# Side-chain swaps in a minibinder for a YhbY family protein

The target was a YhbY family RNA-binding protein from Gammaproteobacteria.

Target sequence: MDADSKKKLKARAHALKPVVMIGQAGLTDAVLAEIDIALNVHELIKVKIRAEKTERADIEQEVCAKTGAELVQMIGQIAIFYRMNPKAPAKPKVGRPRNLNKTKRTGPLKQRTINKRGKHSY

Starting binder: SPEALDRIEEKLRRLYRKFLRLVAKGEPLSVKEYFELKREFFEIWDEFEEEIKKGKPKDERKAERLYRLLEKVQEEMQAAVIEAGLQ

All structures and binding changes described here were computed predictions, with nothing measured at the bench.

## Round 1: Glu49Leu

Glu49, on the binder's second helix, formed salt bridges with target Lys48 and Arg50. The leucine variant was predicted to associate less readily than the incumbent, at this point the starting design, and was dropped. It had no reliable pose. Leucine cannot pair with positive charges, so the loss probably reflected this basic patch's preference for an acidic partner.

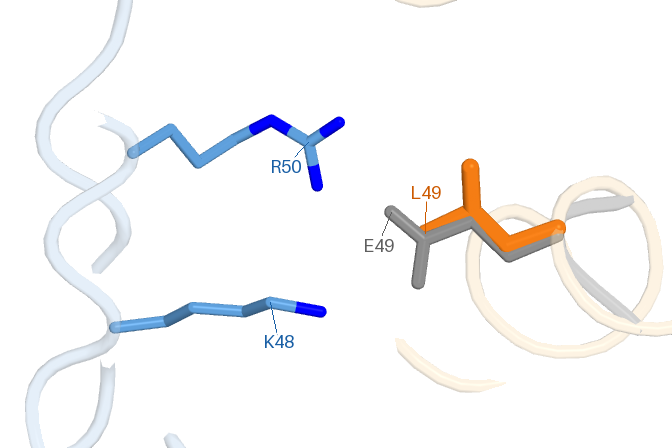
Glu49Leu on the earlier pose beside target Lys48 and Arg50, with the old side chain gray, the new one orange and target residues blue. Each close-up shows one of several predicted models, with close polar atoms joined by dashes; some don't hold up in repeat predictions, and the text doesn't count them.

## Round 2: Leu69Val

Leu69, on the binder's third helix, had no lasting contact with the target. With valine there, predicted binding held steady, and the incumbent stayed. The pose moved, but the smaller side chain found no partner either, suggesting that bulk here mattered little to the interface.

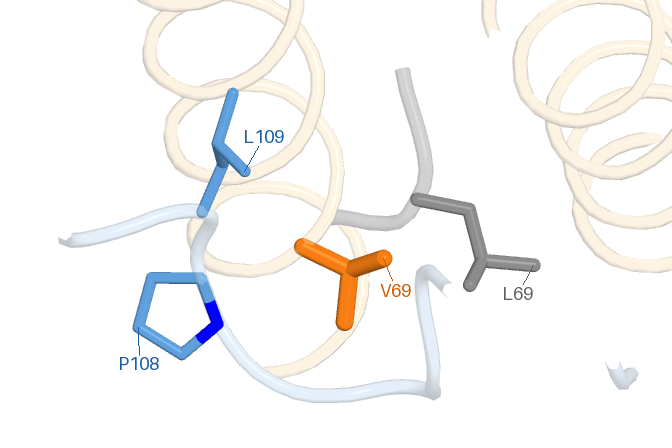
Leu69Val with target Pro108 and Leu109.

## Round 3: Glu76Phe

Binder Glu76, also on the third helix, made no consistent target contact. All told, the phenylalanine variant was expected to bind about the same, and it was not kept. Although the pose shifted, the ring settled against nothing on the target. Added hydrophobic surface apparently offered little without a partner to cover it.

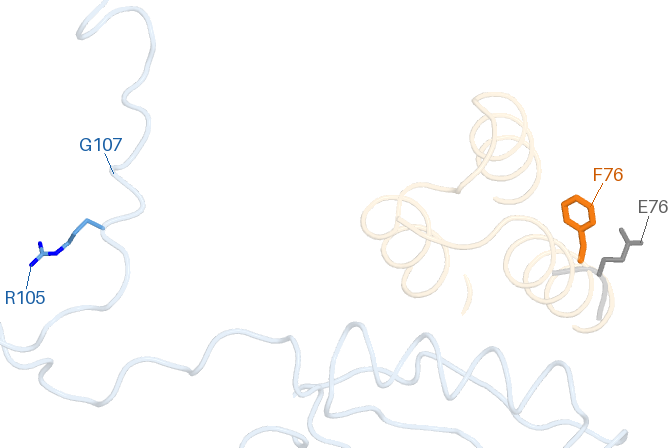
Glu76Phe with target Arg105 and Gly107.

## Round 4: Phe35Ala

Phe35, on the binder's second helix, rested against target Val19 and Ala38. Relative to the incumbent, modelled binding deteriorated sharply with alanine, and the swap was rejected. No dependable pose emerged. A methyl group cannot fill the space of an aromatic ring, so the swap likely removed an important hydrophobic anchor.

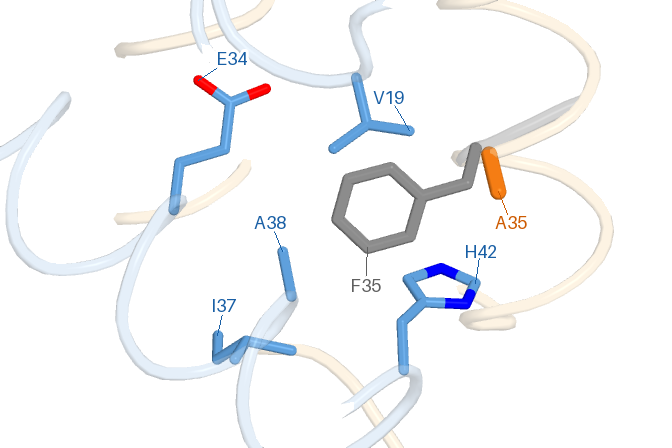
Phe35Ala on the earlier pose with target Val19, Glu34, Ile37, Ala38 and His42.

## Round 5: Gln87Asn

Gln87, the binder's last residue, only grazed target Lys93. In silico, the asparagine variant's affinity was on par with the incumbent's, so glutamine stayed. The pose changed and the shorter amide had no steady partner, which suggested that the original touch had contributed little.

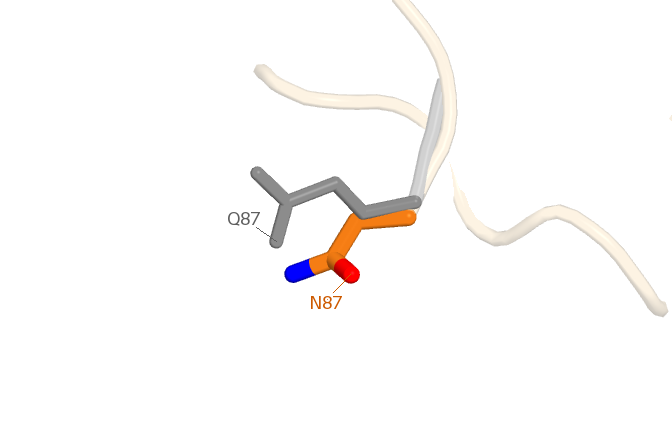
Gln87Asn, with the old binder overlaid on the new pose and no target residue near enough to draw.

## Round 6: Ala80Pro

Ala80 sat within the binder's third helix without regularly touching the target. The proline variant was predicted to associate less readily and was discarded. Its placement on the target was uncertain. Proline lacks the backbone hydrogen that a helix needs for bonding, and it may have distorted the stretch carrying binder Gln78 and Ile82, both of which lay against target Ala30.

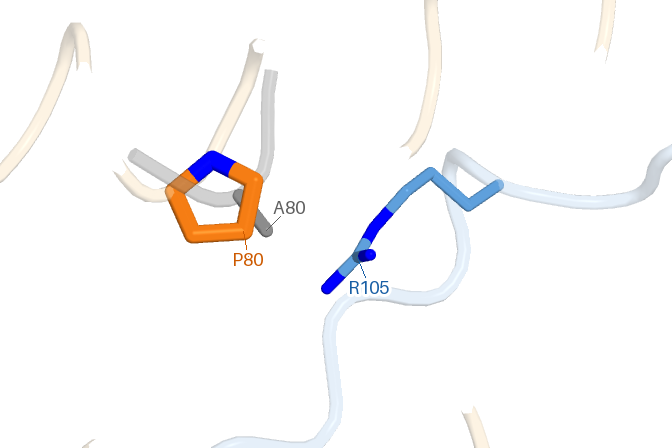
Ala80Pro on the earlier pose with target Arg105.

## Round 7: Glu33Val

Glu33, on the binder's second helix, had no stable target partner. With valine, predicted binding improved greatly, and this variant became the incumbent.

Val33 did not engage the target either, but the pose shifted. Target Arg50 gave up its salt bridge with binder Glu49 for one with binder Glu71, while binder Tyr67 hydrogen-bonded to it and packed against it. The benefit therefore seemed indirect, perhaps arising from better seating of the third helix. The contacts did not reveal why valine would cause that.

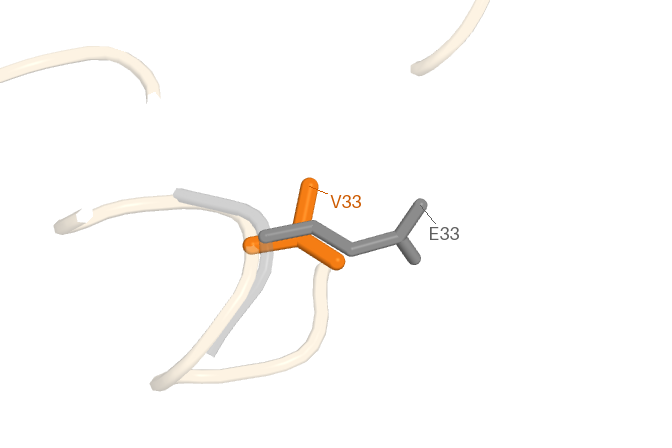
Glu33Val, with the old binder overlaid on the new pose and no target residue within drawing range.

## Round 8: Arg39Ile

Binder Arg39, on the second helix, made no sustained target contact. On balance, the isoleucine variant was expected to bind more weakly than the new incumbent, and it was set aside.

Ile39 packed against target Lys17 and Val19 in an altered pose. Binder Phe35 also met Val19, and binder Asp46 and Glu49 paired with target Lys48 and Arg50, respectively. However, binder Val31 left target Ile37, and Arg50 lost its packing with binder Tyr67 and its bridge to Glu71. The new contacts may have come at the price of a better overall fit.

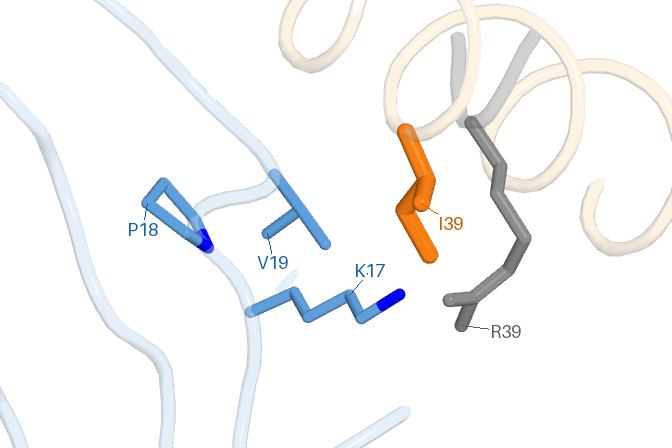
Arg39Ile with target Lys17, Pro18 and Val19.

## Round 9: Gln74Asn

Gln74, on the binder's third helix, lay against target Met21. Compared with the incumbent, modelled binding improved by a wide margin with asparagine, and the swap was carried forward alongside Val33.

Asn74 kept the packing and added a hydrogen bond to the backbone of Met21, a strand residue. Binder Phe41 also came to rest on Met21, while the bridge from binder Glu71 to target Arg50 dropped out. Being one methylene shorter, asparagine plausibly placed its amide at a better distance from the backbone and let the helices sit closer.

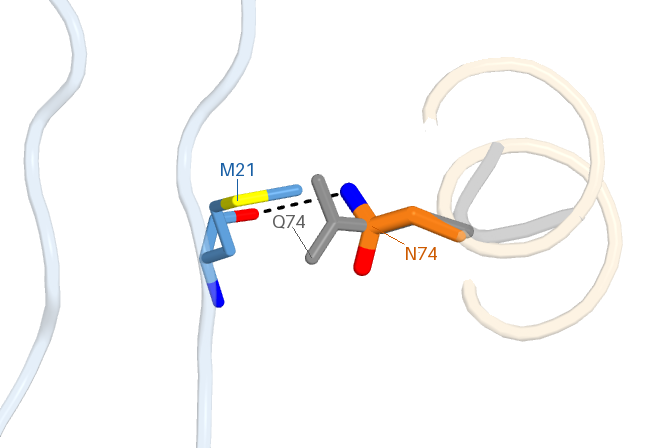
Gln74Asn with target Met21, the old binder overlaid on the new pose.

## Round 10: Glu36Gly

Glu36, on the binder's second helix, had no steady contact with the target. The glycine variant's computed affinity was level with the incumbent's, and it was not adopted. Gly36 likewise had no partner. Glycine tends to loosen helices, but any such cost did not show in this prediction.

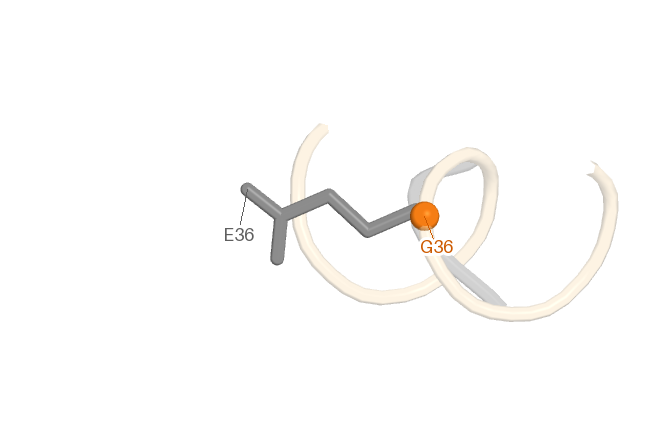
Glu36Gly, with no target residue close enough to show.

## Round 11: Leu70Ile

Binder Leu70, on the third helix, did not consistently reach the target. The isoleucine variant was predicted to associate more readily and took over as the incumbent, retaining Val33 and Asn74.

Ile70 had no steady target contact either, and binder Asn74 stopped packing on target Met21, though its backbone hydrogen bond remained. The contacts did not explain the gain. Moving the side chain's branch point may have adjusted packing within the binder.

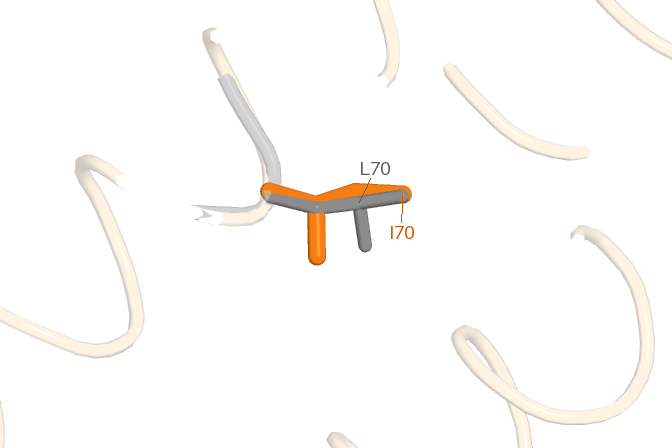
Leu70Ile, with the old binder overlaid on the new pose and no target residue near enough to draw.

## Round 12: Pro2Asn

Pro2, at the start of the binder's first helix, had no regular target partner. Predicted binding held steady with asparagine, leaving the incumbent in place. Asn2 also stayed out of the interface, and both residues suit the beginning of a helix, which may be why the exchange mattered so little.

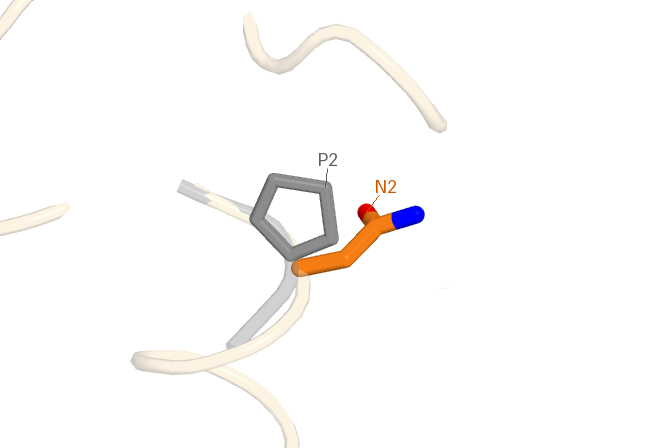
Pro2Asn, with no target residue within drawing range.

## Round 13: Val31Ala

Binder Val31, early in the second helix, packed against target Ile37. Overall, the alanine variant was expected to bind more weakly and was rejected. Ala31 made no lasting contact, and the pose shifted. Valine's branched side chain had probably supplied the reach needed to meet the hydrophobic face of the target's helix.

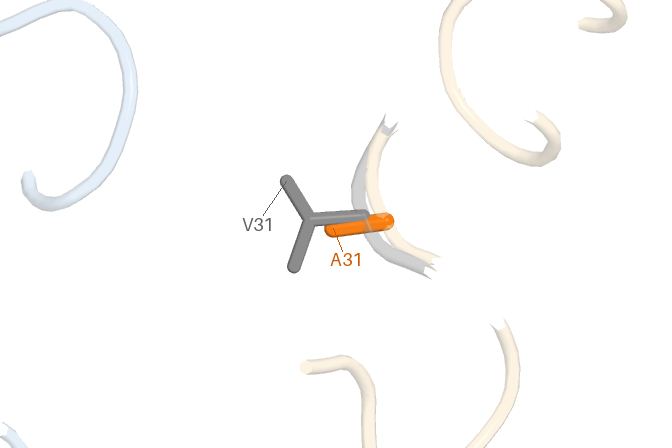
Val31Ala, with the old binder overlaid on the new pose and no target residue close enough to show.

## Round 14: Tyr67Phe

Tyr67, on the binder's third helix, hydrogen-bonded to target Gln24 and Arg50 and also lay against Arg50. Relative to the incumbent, modelled binding persisted essentially unchanged with phenylalanine, so tyrosine was retained.

Phe67 lost the hydrogen bonds but kept its ring on Arg50. In the shifted pose, it also met Tyr122, the target's last residue, as did binder Phe48 and Ile52. Either the ring mattered more than the hydroxyl, or the new packing offset the missing bonds.

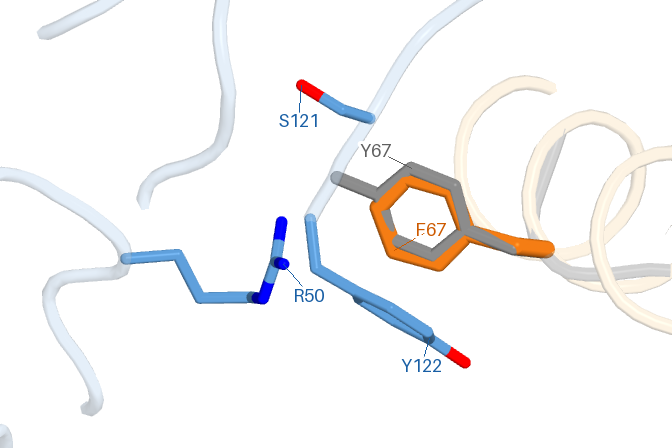
Tyr67Phe with target Arg50, Ser121 and Tyr122, the old binder overlaid on the new pose.

## Round 15: Glu36Gly

This swap returned, now in the binder carrying Ile70, where Glu36 still lacked a target partner. In silico, affinity again matched the incumbent's, and glutamate stayed. Gly36 made no steady contact, supporting the view that the interface did not depend on this side chain.

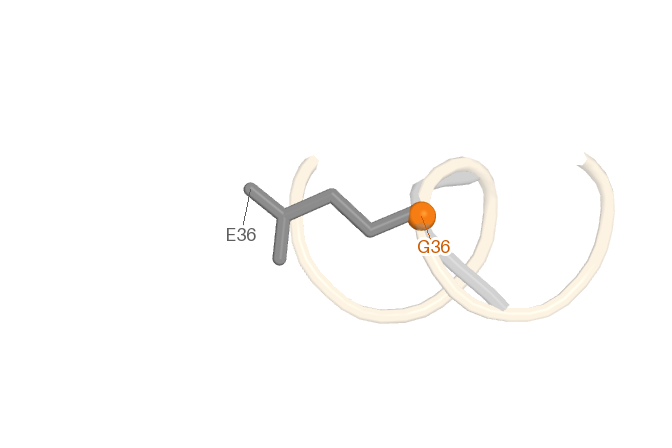
Glu36Gly in the Ile70 binder, with no target residue near enough to draw.

## Round 16: Lys38Ser

Lys38, on the binder's second helix, formed a salt bridge with target Glu34. The serine variant was predicted to associate far less readily and was dropped.

Ser38 hydrogen-bonded to the backbone of target Val19 instead. Binder Asn74 regained its packing on target Met21, but binder Gln78 no longer packed on Glu34. Serine is short and uncharged, so it likely left that acidic side chain without a countercharge, a loss the new bond could not repay.

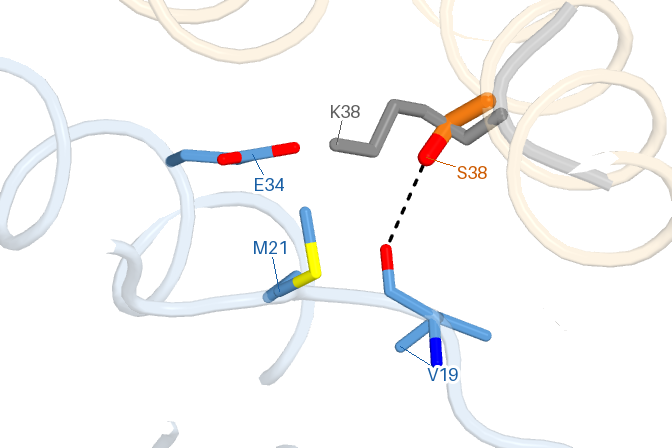
Lys38Ser with target Val19, Met21 and Glu34.

## Round 17: Ile82Leu

Ile82, late in the binder's third helix, covered target Asp29, Ala30 and Ala33. With leucine, predicted binding held about even, and the incumbent stood.

Leu82 covered the same residues. Binder Val31 moved from target Ile37 to Val41, binder Gln78 gained packing on target Ala30 and Val31, and binder Val81 lost touch with target Glu34. This alanine-rich surface seemed to accept either isomer, with the neighboring changes roughly cancelling.

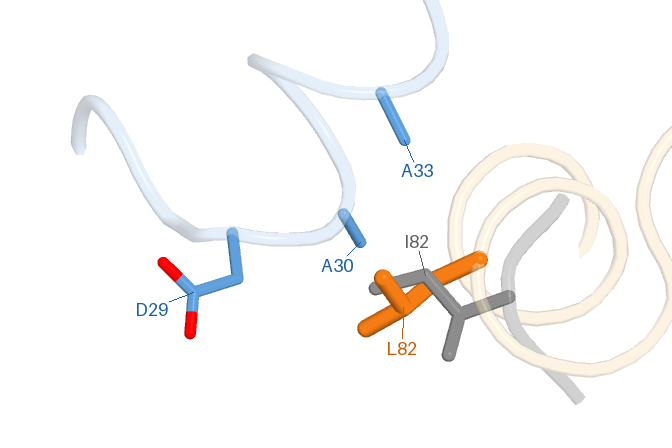
Ile82Leu with target Asp29, Ala30 and Ala33.

## Round 18: Gln87Asn

This swap was repeated in the current incumbent, whose terminal Gln87 had no steady target contact. All told, the variant was expected to bind no differently and was not kept. Asn87 also went unpartnered, and new packing between binder Glu71 and target Gln24 brought no evident advantage.

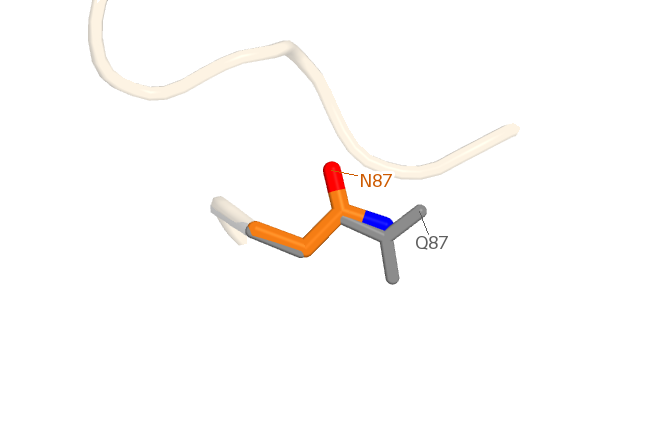
Gln87Asn, with the old Ile70 binder overlaid on the new pose and no target residue close enough to show.

## The final design and what the target wants

The best design was the incumbent from round 11, carrying Glu33Val, Leu70Ile and Gln74Asn. It was predicted to bind far better than the starting binder, with a confidently modelled interface.

Final binder: SPEALDRIEEKLRRLYRKFLRLVAKGEPLSVKVYFELKREFFEIWDEFEEEIKKGKPKDERKAERLYRLIEKVNEEMQAAVIEAGLQ

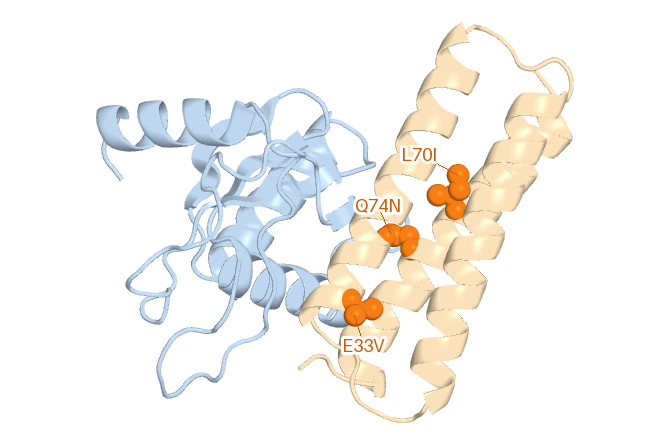
The whole final complex, with the target pale blue, the binder pale orange and the side chains that differ from the start as orange spheres.

The predictions favored a binder whose second and third helices covered the target's strand around Met21 and its helix from Asp29 to Ala38. On the hydrophobic side, they favored a large ring at binder position 35 against target Ala38, and valine over alanine at 31 against target Ile37. Either isoleucine or leucine served at 82. Binder Phe41, Phe42 and Trp45 surrounded target Met21, although no swap tested them.

The favored polar partners were lysine at binder position 38 for target Glu34, glutamate at 49 for target Lys48, and asparagine at 74 for the Met21 backbone. An aromatic ring at 67 lay against target Arg50, with its hydroxyl apparently optional. Valine at 33 and isoleucine at 70 helped without steady contacts of their own, so positions outside the interface also deserved attention.

The predictions argued against trimming the hydrophobic anchors to alanine, removing the charges at 38 or 49, and putting proline at 80 within the third helix. They also disfavored isoleucine at 39, where fresh local packing came with a shifted pose and weaker predicted binding.